# Redesigning a nanobody against a J domain-containing protein

The target, a J domain-containing protein from Betaproteobacteria: MTDYYQTLGVLDQASDVVIHSAYQALSKHHQHILQDSTTSLVEQNQARLDLQAIEQAYQILGDPIKRKEYDSARNHNPYELGKKFGKFFSKFKN

The starting nanobody: QVQLVESGGGLVQAGGSLRLSCAASGSISNVFKMGWYRQAPGKQRELVATITGAGSTNYADSVKGRFTISRDNAKNTVYLQMNSLKPEDTAVYYCRHLLVLAGSVYDYWGQGTQVTVSS

Predicted structure:
């Protein structure tokens, strides 16, 4: 399971401004690698994969509505609760 | 200021194993990517393995199936388990951490640890 906050290297409590700034910095860094003809093919291929992951994370975390939905699902993930205690309880439904 | 310290290098016979460690000193909260690179005498530094903050890994073709990168999130420490070592794995191995802070990307390198594989 991919954690988009970890993908962008930010804390899960980061402000929207911090998330946007991390996205811009990472995108610029990796685009520079892709445009540098002295960079090896292996490193350019790695930068393409990294940029893909950065873009996917930002499509969710860069949208306030999608971020709220992501945070809600992330905080109520039964697997994470069950992993620590071996079971999941839910006393309330919608 | 982050300093990276590698350990675990040494002399080993072909077919043997070593485990490299890279510990970060200083206060860092999240790391975008960590990795291992190596440089043999007279050659350019090459990527060996990387692991992202989310746990995604990637390996050079020459080490796939023999080397495993892993991390300890609580300690910002990255490991390289090297199995089935060959003389051509002989190199100085460097740790790298890539951090995002205050709208900038910071690229830190360790000083390296020697791995020598004898036939």
């Amino acid at each position: 399971m991919t954690d988009y906050y970890q993908t962008l290297g930010v804390l899960d409590q980061a402000s929207d401004v911090v998330i946007h700034s991390a996205y811009q910095a990472l995108s610029k860094h990796h685009q520079h690698i892709l445009q540098d003809s002295t960079t090896s093919l292996v490193e350019q291929n790695q930068a393409r994969l990294d940029l893909q992951a950065i873009e996917q994370a930002y499509q969710i975390l860069g949208d306030p509505i999608k971020r709220k939905e992501y945070d809600s699902a992330r905080n109520h993930n039964p697997y994470e609760l069950g992993k620590k205690f071996g079971k999941f309880f839910s006393k309330f439904k919608n | 200021q982050v300093q990276l310290v590698e350990s675990g290098g040494g002399l080993v016979q072909a077919g043997g194993s070593l485990r490299l460690s890279c510990a970060a000193s200083g206060s860092i909260s999240n790391v975008f990517k960590m990795g291992w690179y190596r440089q043999a005498p007279g050659k350019q530094r090459e990527l060996v393995a990387t692991i992202t903050g989310a746990g995604s890994t990637n390996y050079a073709d020459s080490v796939k199936g023999r080397f495993t990168i892993s991390r300890d999130n609580a300690k910002n420490t990255v490991y390289l388990q090297m199995n089935s070592l060959k003389p051509e794995d002989t190199a100085v191995y460097y740790c790298r951490h890539l951090l995002v802070l205050a709208g900038s990307v910071y690229d830190y390198w360790g000083q390296g640890t020697q791995v020598t594989v004898s036939s």

Numbering runs sequentially along each chain, rather than by an antibody scheme. The site is mostly helical, with nonpolar target residues such as A22, A25, L26 and I54 among the polar H29, H30, Q46 and D50, and a loop around G9 and V10. At the start, the nanobody's CDR1 supplies F32 for packing and K33 for a salt bridge, CDR2 reaches target Q46, and CDR3 lies along the A22–H29 helix.

All structures and outcomes here are computed from models of the interface, not measured. Each round changes the template, the best design so far.

## Round 1: F32M, K33I, V105L

With F32M, K33I and V105L, predicted affinity decreases sharply, and no reliable pose emerges. In the template, binder F32 packs against target T7, L26, H30, D50 and I54, while K33 pairs with D50. Methionine lacks the broad ring and isoleucine the charge, but their effects cannot be separated.

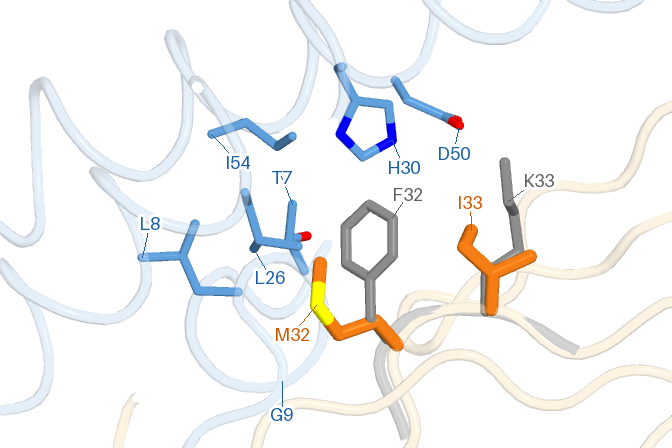
F32M and K33I overlaid on the template's pose near target L26, H30 and D50, with old side chains gray, new ones orange and target residues blue. The close-ups each come from a single predicted structure, whose polar contacts are dashed; the text goes by what most predictions agree on, which may be fewer bonds.

## Round 2: N30M, G53S, N58T

N30M, G53S and N58T come out behind in the prediction. Binder M30 packs on target Q6 and G9 but loses asparagine's hydrogen bond to the V10 backbone, and the shorter T58 loses the one to Q46. A new bond from binder S53 to the Q6 backbone apparently does not compensate.

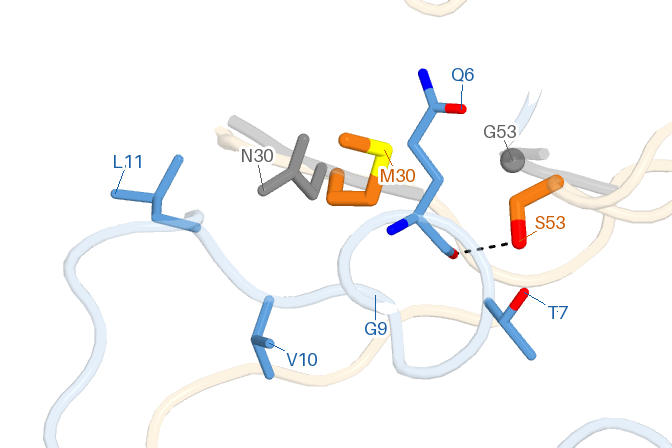
N30M and G53S beside target Q6, G9 and V10.

## Round 3: F32T, A54Q, G103H

The variant carrying F32T, A54Q and G103H is predicted to bind much worse and cannot be placed confidently. Threonine is probably too small to cover the patch under binder F32. The other changes add bulk where the template only grazes the target, near T2–T7 and S21–A25.

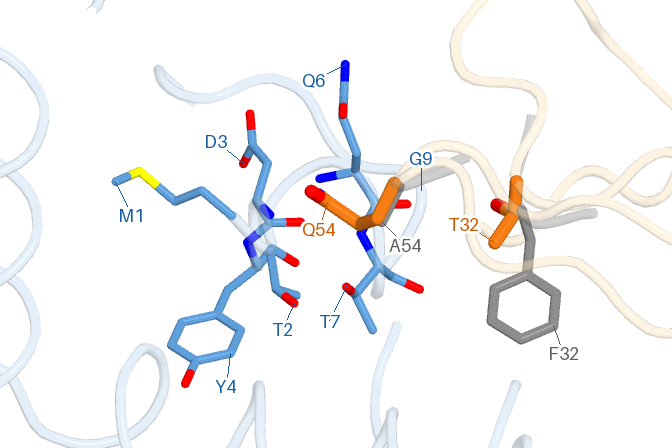
F32T and A54Q overlaid on the template's pose near target D3, Q6 and T7.

## Round 4: A54G, L99R

A54G with L99R leaves predicted affinity about the same. Binder G54 trades alanine's faint contacts for a backbone hydrogen bond to target T2, and position 99 makes no lasting contact as either leucine or arginine. The template stays.

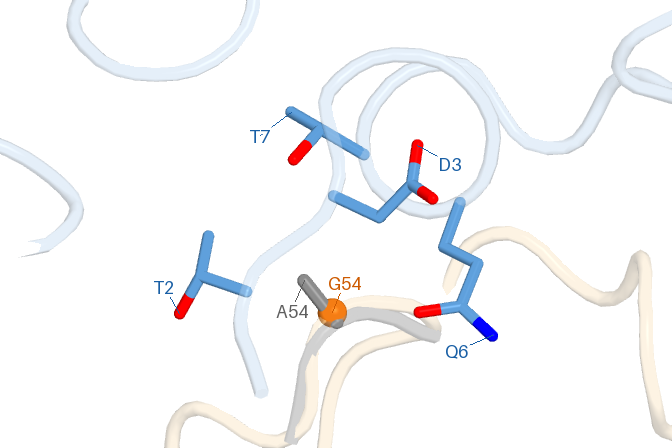
A54G near target T2, Q6 and T7.

## Round 5: N30W, G53P

N30W and G53P fall far behind in the prediction, with no dependable pose. Tryptophan replaces the small binder side chain that bonds to the target's V10 backbone, and proline restricts a formerly flexible point in CDR2. Either could disturb the fit.

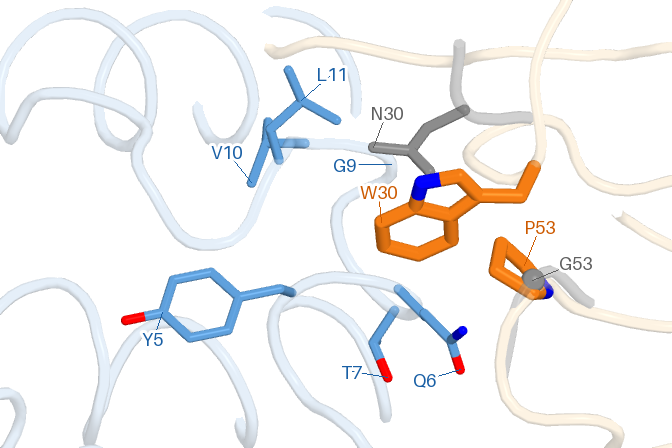
N30W and G53P overlaid on the template's pose near target Q6, G9 and V10.

## Round 6: N30F, A54F, N58T

Predicted affinity decreases with N30F, A54F and N58T, and the pose is uncertain. Two rings arrive near the target's N-terminal residues, while the binder asparagines that bond to target V10 and Q46 both go. Crowding or lost hydrogen bonds could be responsible.

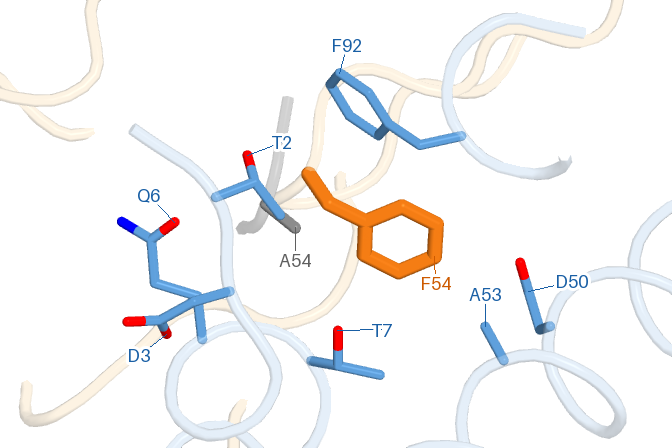
A54F near target T2, Q6 and T7.

## Round 7: M34T, V105L

M34T and V105L come out far ahead in the prediction and become the template. Binder L105 meets the same target residues as valine, A25, L26 and H29, perhaps filling the space better. Position 34 makes no steady contact before or after, so any effect there is probably indirect.

Elsewhere, binder F32 adds target L8, K33 bonds to H30 and Y37 packs on E43, while N58 stops packing on Q46. The interface seems to resettle, and neither change alone can be credited.

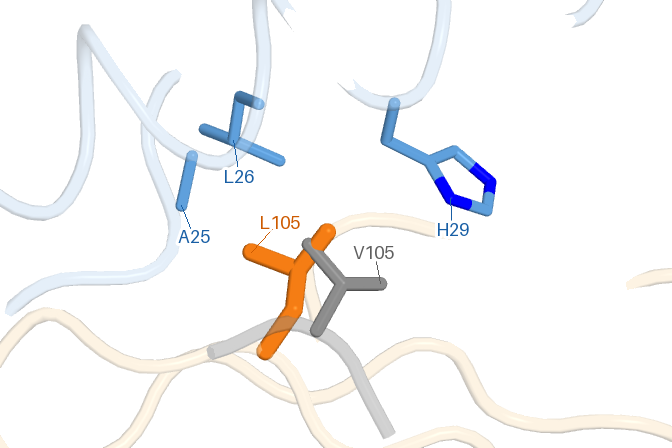
V105L against target A25, L26 and H29.

## Round 8: K33S, T50H, L99I

With K33S, T50H and L99I, the nanobody is predicted to bind better, and all three carry forward. Binder S33 gives up the links to target H30 and D50, so that salt bridge is dispensable here. Binder H50 packs on and bonds to target Q46, as threonine did, and I99 stays out of contact.

Binder R96 also swaps a salt bridge with target E43 for a hydrogen bond to H29. These contacts do not readily explain the gain.

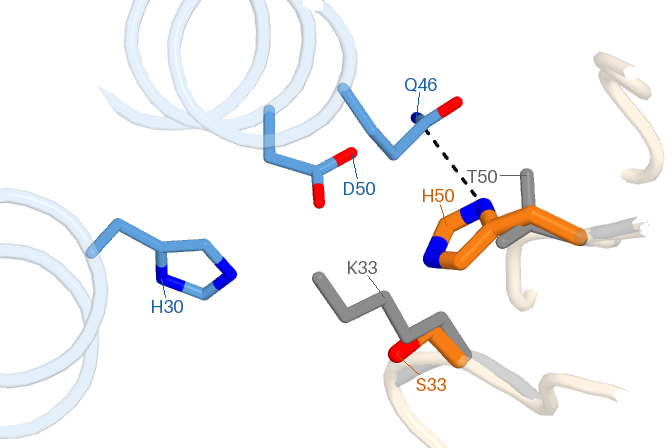
T50H and K33S near target H30, Q46 and D50.

## Round 9: G53R, G103Y, L105V

G53R, G103Y and L105V bring a large decrease in predicted affinity. Binder R53 packs on target Q6 and G9, Y103 on V18 and S21, and V105 keeps leucine's partners. Yet binder F32 loses target L8, suggesting that bulk at the two glycines, or the shorter valine, unsettles the fit.

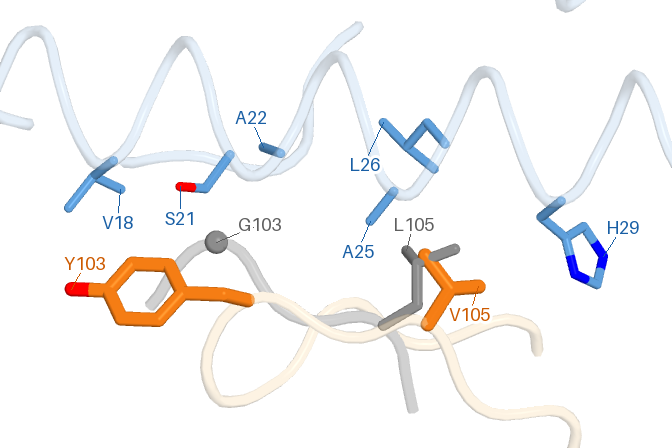
L105V and G103Y along target V18, S21, A25 and H29.

## Round 10: G53K, G103S

G53K and G103S are predicted to bind far worse, and the pose is unresolved. Both binder glycines lie close to the target, 53 by Q6 and 103 by V18–A25. With L105 intact this time, at least one of the glycines appears to matter, for its small size or backbone freedom.

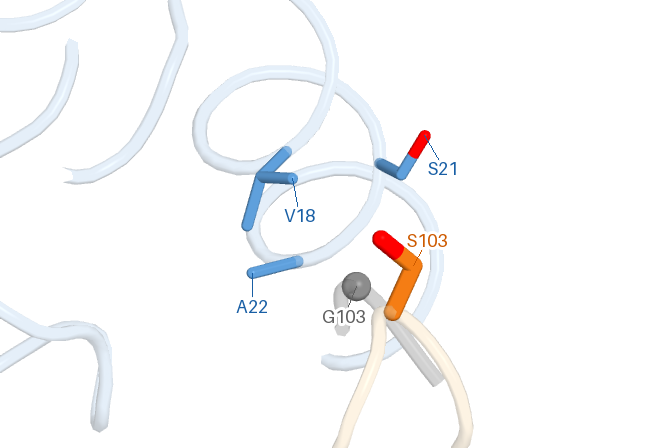
G103S near target V18, S21 and A22.

## Round 11: A54N, R96T, L105V

A54N, R96T and L105V land well behind in the prediction, without a trustworthy pose. Threonine probably cannot reach target H29 as binder R96 does, and valine shortens another side chain touching that histidine. Binder N54 adds a polar group near target Q6 and T7, with unknown effect.

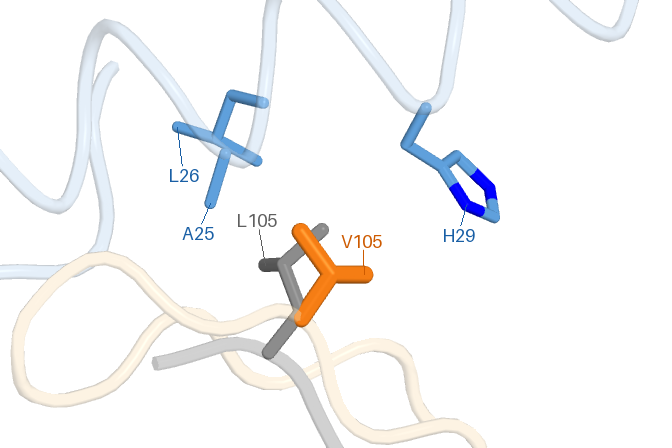
L105V overlaid on the template's pose near target A25, L26 and H29.

## Round 12: N30Q, T52I

For N30Q and T52I, predicted affinity decreases. Binder Q30 packs on target G9 and L11, more than asparagine now does, while I52 only brushes D50 and A53. Binder H50 moves its hydrogen bond from target Q46 to D50, possibly a poorer arrangement.

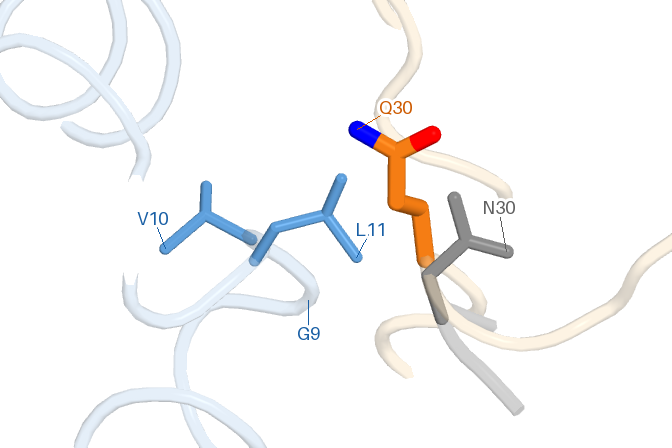
N30Q beside target G9, V10 and L11.

## Round 13: G53I, L98F

The G53I and L98F variant is predicted to bind much worse, and its placement is unreliable. A branched side chain replaces the binder glycine beside target Q6, and a rigid ring replaces the leucine resting on target H29. Either might crowd the interface.

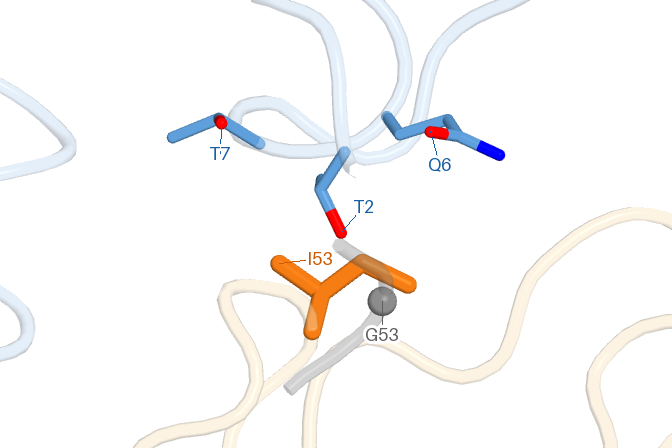
G53I near target T2, Q6 and T7.

## Round 14: F32W, V100Q, A102W

Predicted affinity drops steeply with F32W, V100Q and A102W. Binder W32 bonds to the target's T7 backbone but stops packing on T7 and L8. Binder Q100 bonds to the L8 backbone and packs on A22 instead of L26, while W102 finds no steady partner. Hydrogen bonds seem a poor exchange for nonpolar packing here.

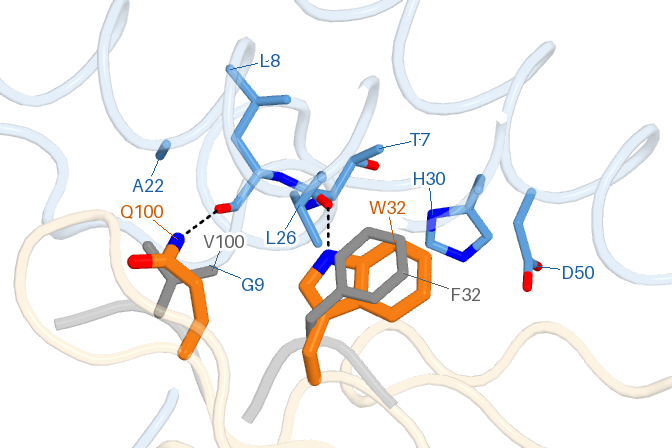
F32W and V100Q among target T7, L8, A22 and L26.

## Round 15: T52R, G53N

T52R and G53N come out far behind in the prediction. Binder R52 gains a salt bridge with target D50, and N53 packs on and bonds to Q6. However, binder F32 again loses target L8, so the new polar contacts may come at the cost of the central packing.

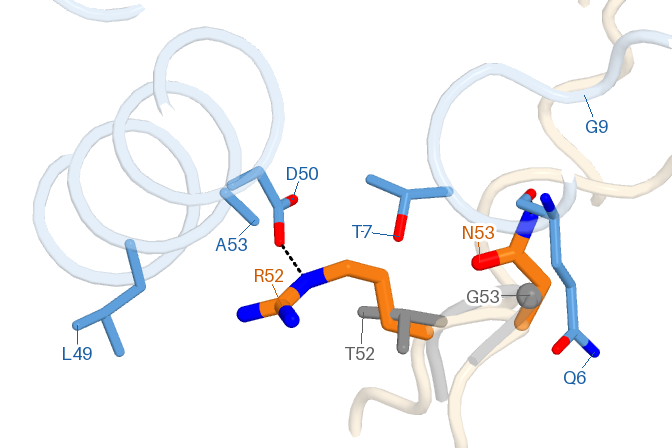
T52R and G53N near target Q6 and D50.

## Round 16: N58D, L105P

With N58D and L105P, predicted binding is much weaker and no convincing pose forms. Aspartate lacks the amide with which binder N58 bonds to target Q46, and brings negative charge near E43. Proline removes leucine's reach toward target A25, L26 and H29 and may distort CDR3.

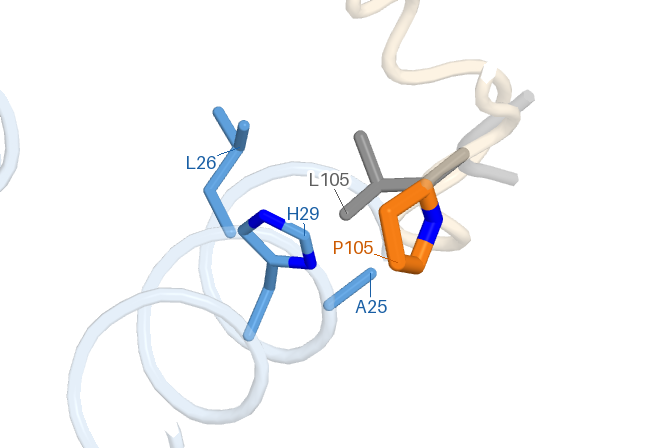
L105P overlaid on the template's pose near target A25, L26 and H29.

## Round 17: F32N, N58K, L105D

F32N, N58K and L105D trail the template widely in the prediction, leaving the pose in doubt. Both binder side chains flanking target L26, at 32 and 105, turn polar, which would make them costly to bury. Lysine also replaces the amide bonded to target Q46.

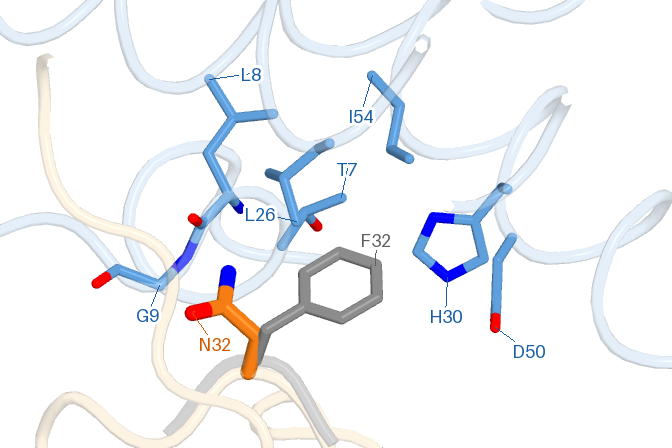
F32N overlaid on the template's pose near target L8, L26 and I54.

## Round 18: A54I, V100I

A54I and V100I increase predicted affinity and enter the template. Binder I54 packs on target Q6 and T7, which alanine only skimmed, and I100 extends valine's contact with L26 to V10 and A22. Binder G103 gains a backbone-to-backbone hydrogen bond with target A22, although L105 loses L26. Modest nonpolar growth plausibly fills gaps, but the two contributions are not separated.

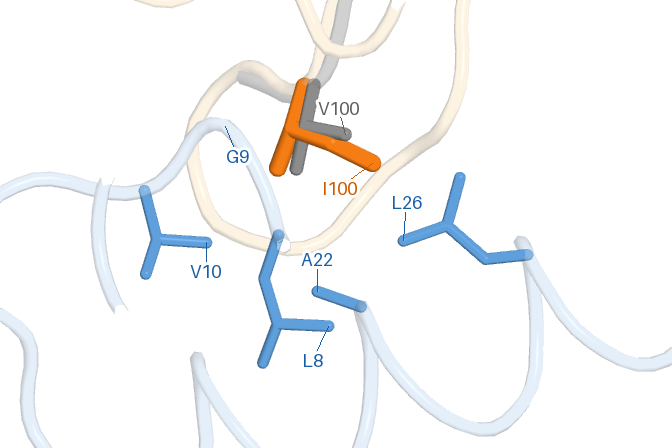
V100I among target V10, A22 and L26.

## Round 19: N30S, N58R, L98M

The variant with N30S, N58R and L98M is predicted to bind far worse and has no settled pose. Binder N30 hardly touches the target by now, so the likelier causes are a long arginine replacing the amide bonded to target Q46, or flexible methionine replacing the leucine on target H29.

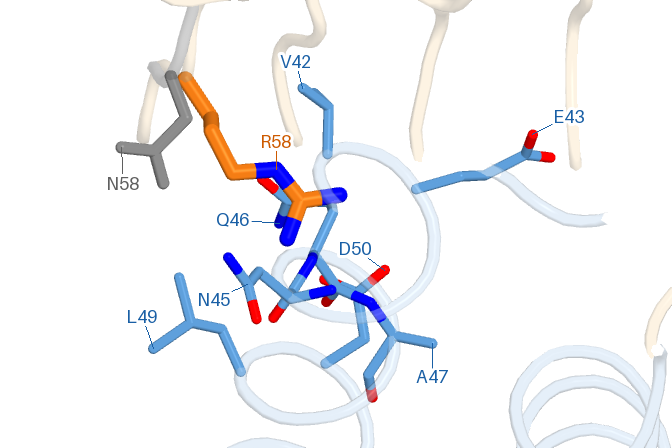
N58R overlaid on the template's pose near target E43, Q46 and D50.

## What this target wants

The best design comes from round 18. It carries K33S, M34T, T50H, A54I, L99I, V100I and V105L, has a confidently modelled interface, and is predicted to bind far better than the start.

Its sequence: QVQLVESGGGLVQAGGSLRLSCAASGSISNVFSTGWYRQAPGKQRELVAHITGIGSTNYADSVKGRFTISRDNAKNTVYLQMNSLKPEDTAVYYCRHLIILAGSLYDYWGQGTQVTVSS

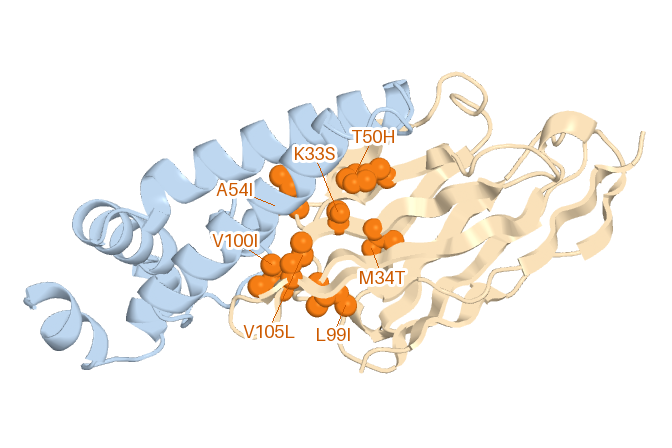
The final complex, with the target pale blue, the nanobody pale orange and side chains that differ from the start as orange spheres.

The predictions favor a nonpolar core, with binder F32 spanning target T7, L8, L26, H30, D50 and I54. Around it, they favor aliphatic binder side chains: I100 on target V10, A22 and L26, L105 on A25 and H29, L98 on H29, and I54 on Q6 and T7.

Neighboring polar groups want hydrogen-bond partners: binder H50 and N58 for target Q46, R96 for H29, and Y37 for E43. Framework L47 and A60 add packing around target V42. A salt bridge to target D50 appears unnecessary.

The predictions disfavor replacing binder F32, N30 or N58, giving G53 or G103 a side chain, and making position 105 shorter or charged. Those changes always came with others, so each warning is an inference. Across the run, snug packing fares better in the models than extra bulk or new polar contacts that disturb the core.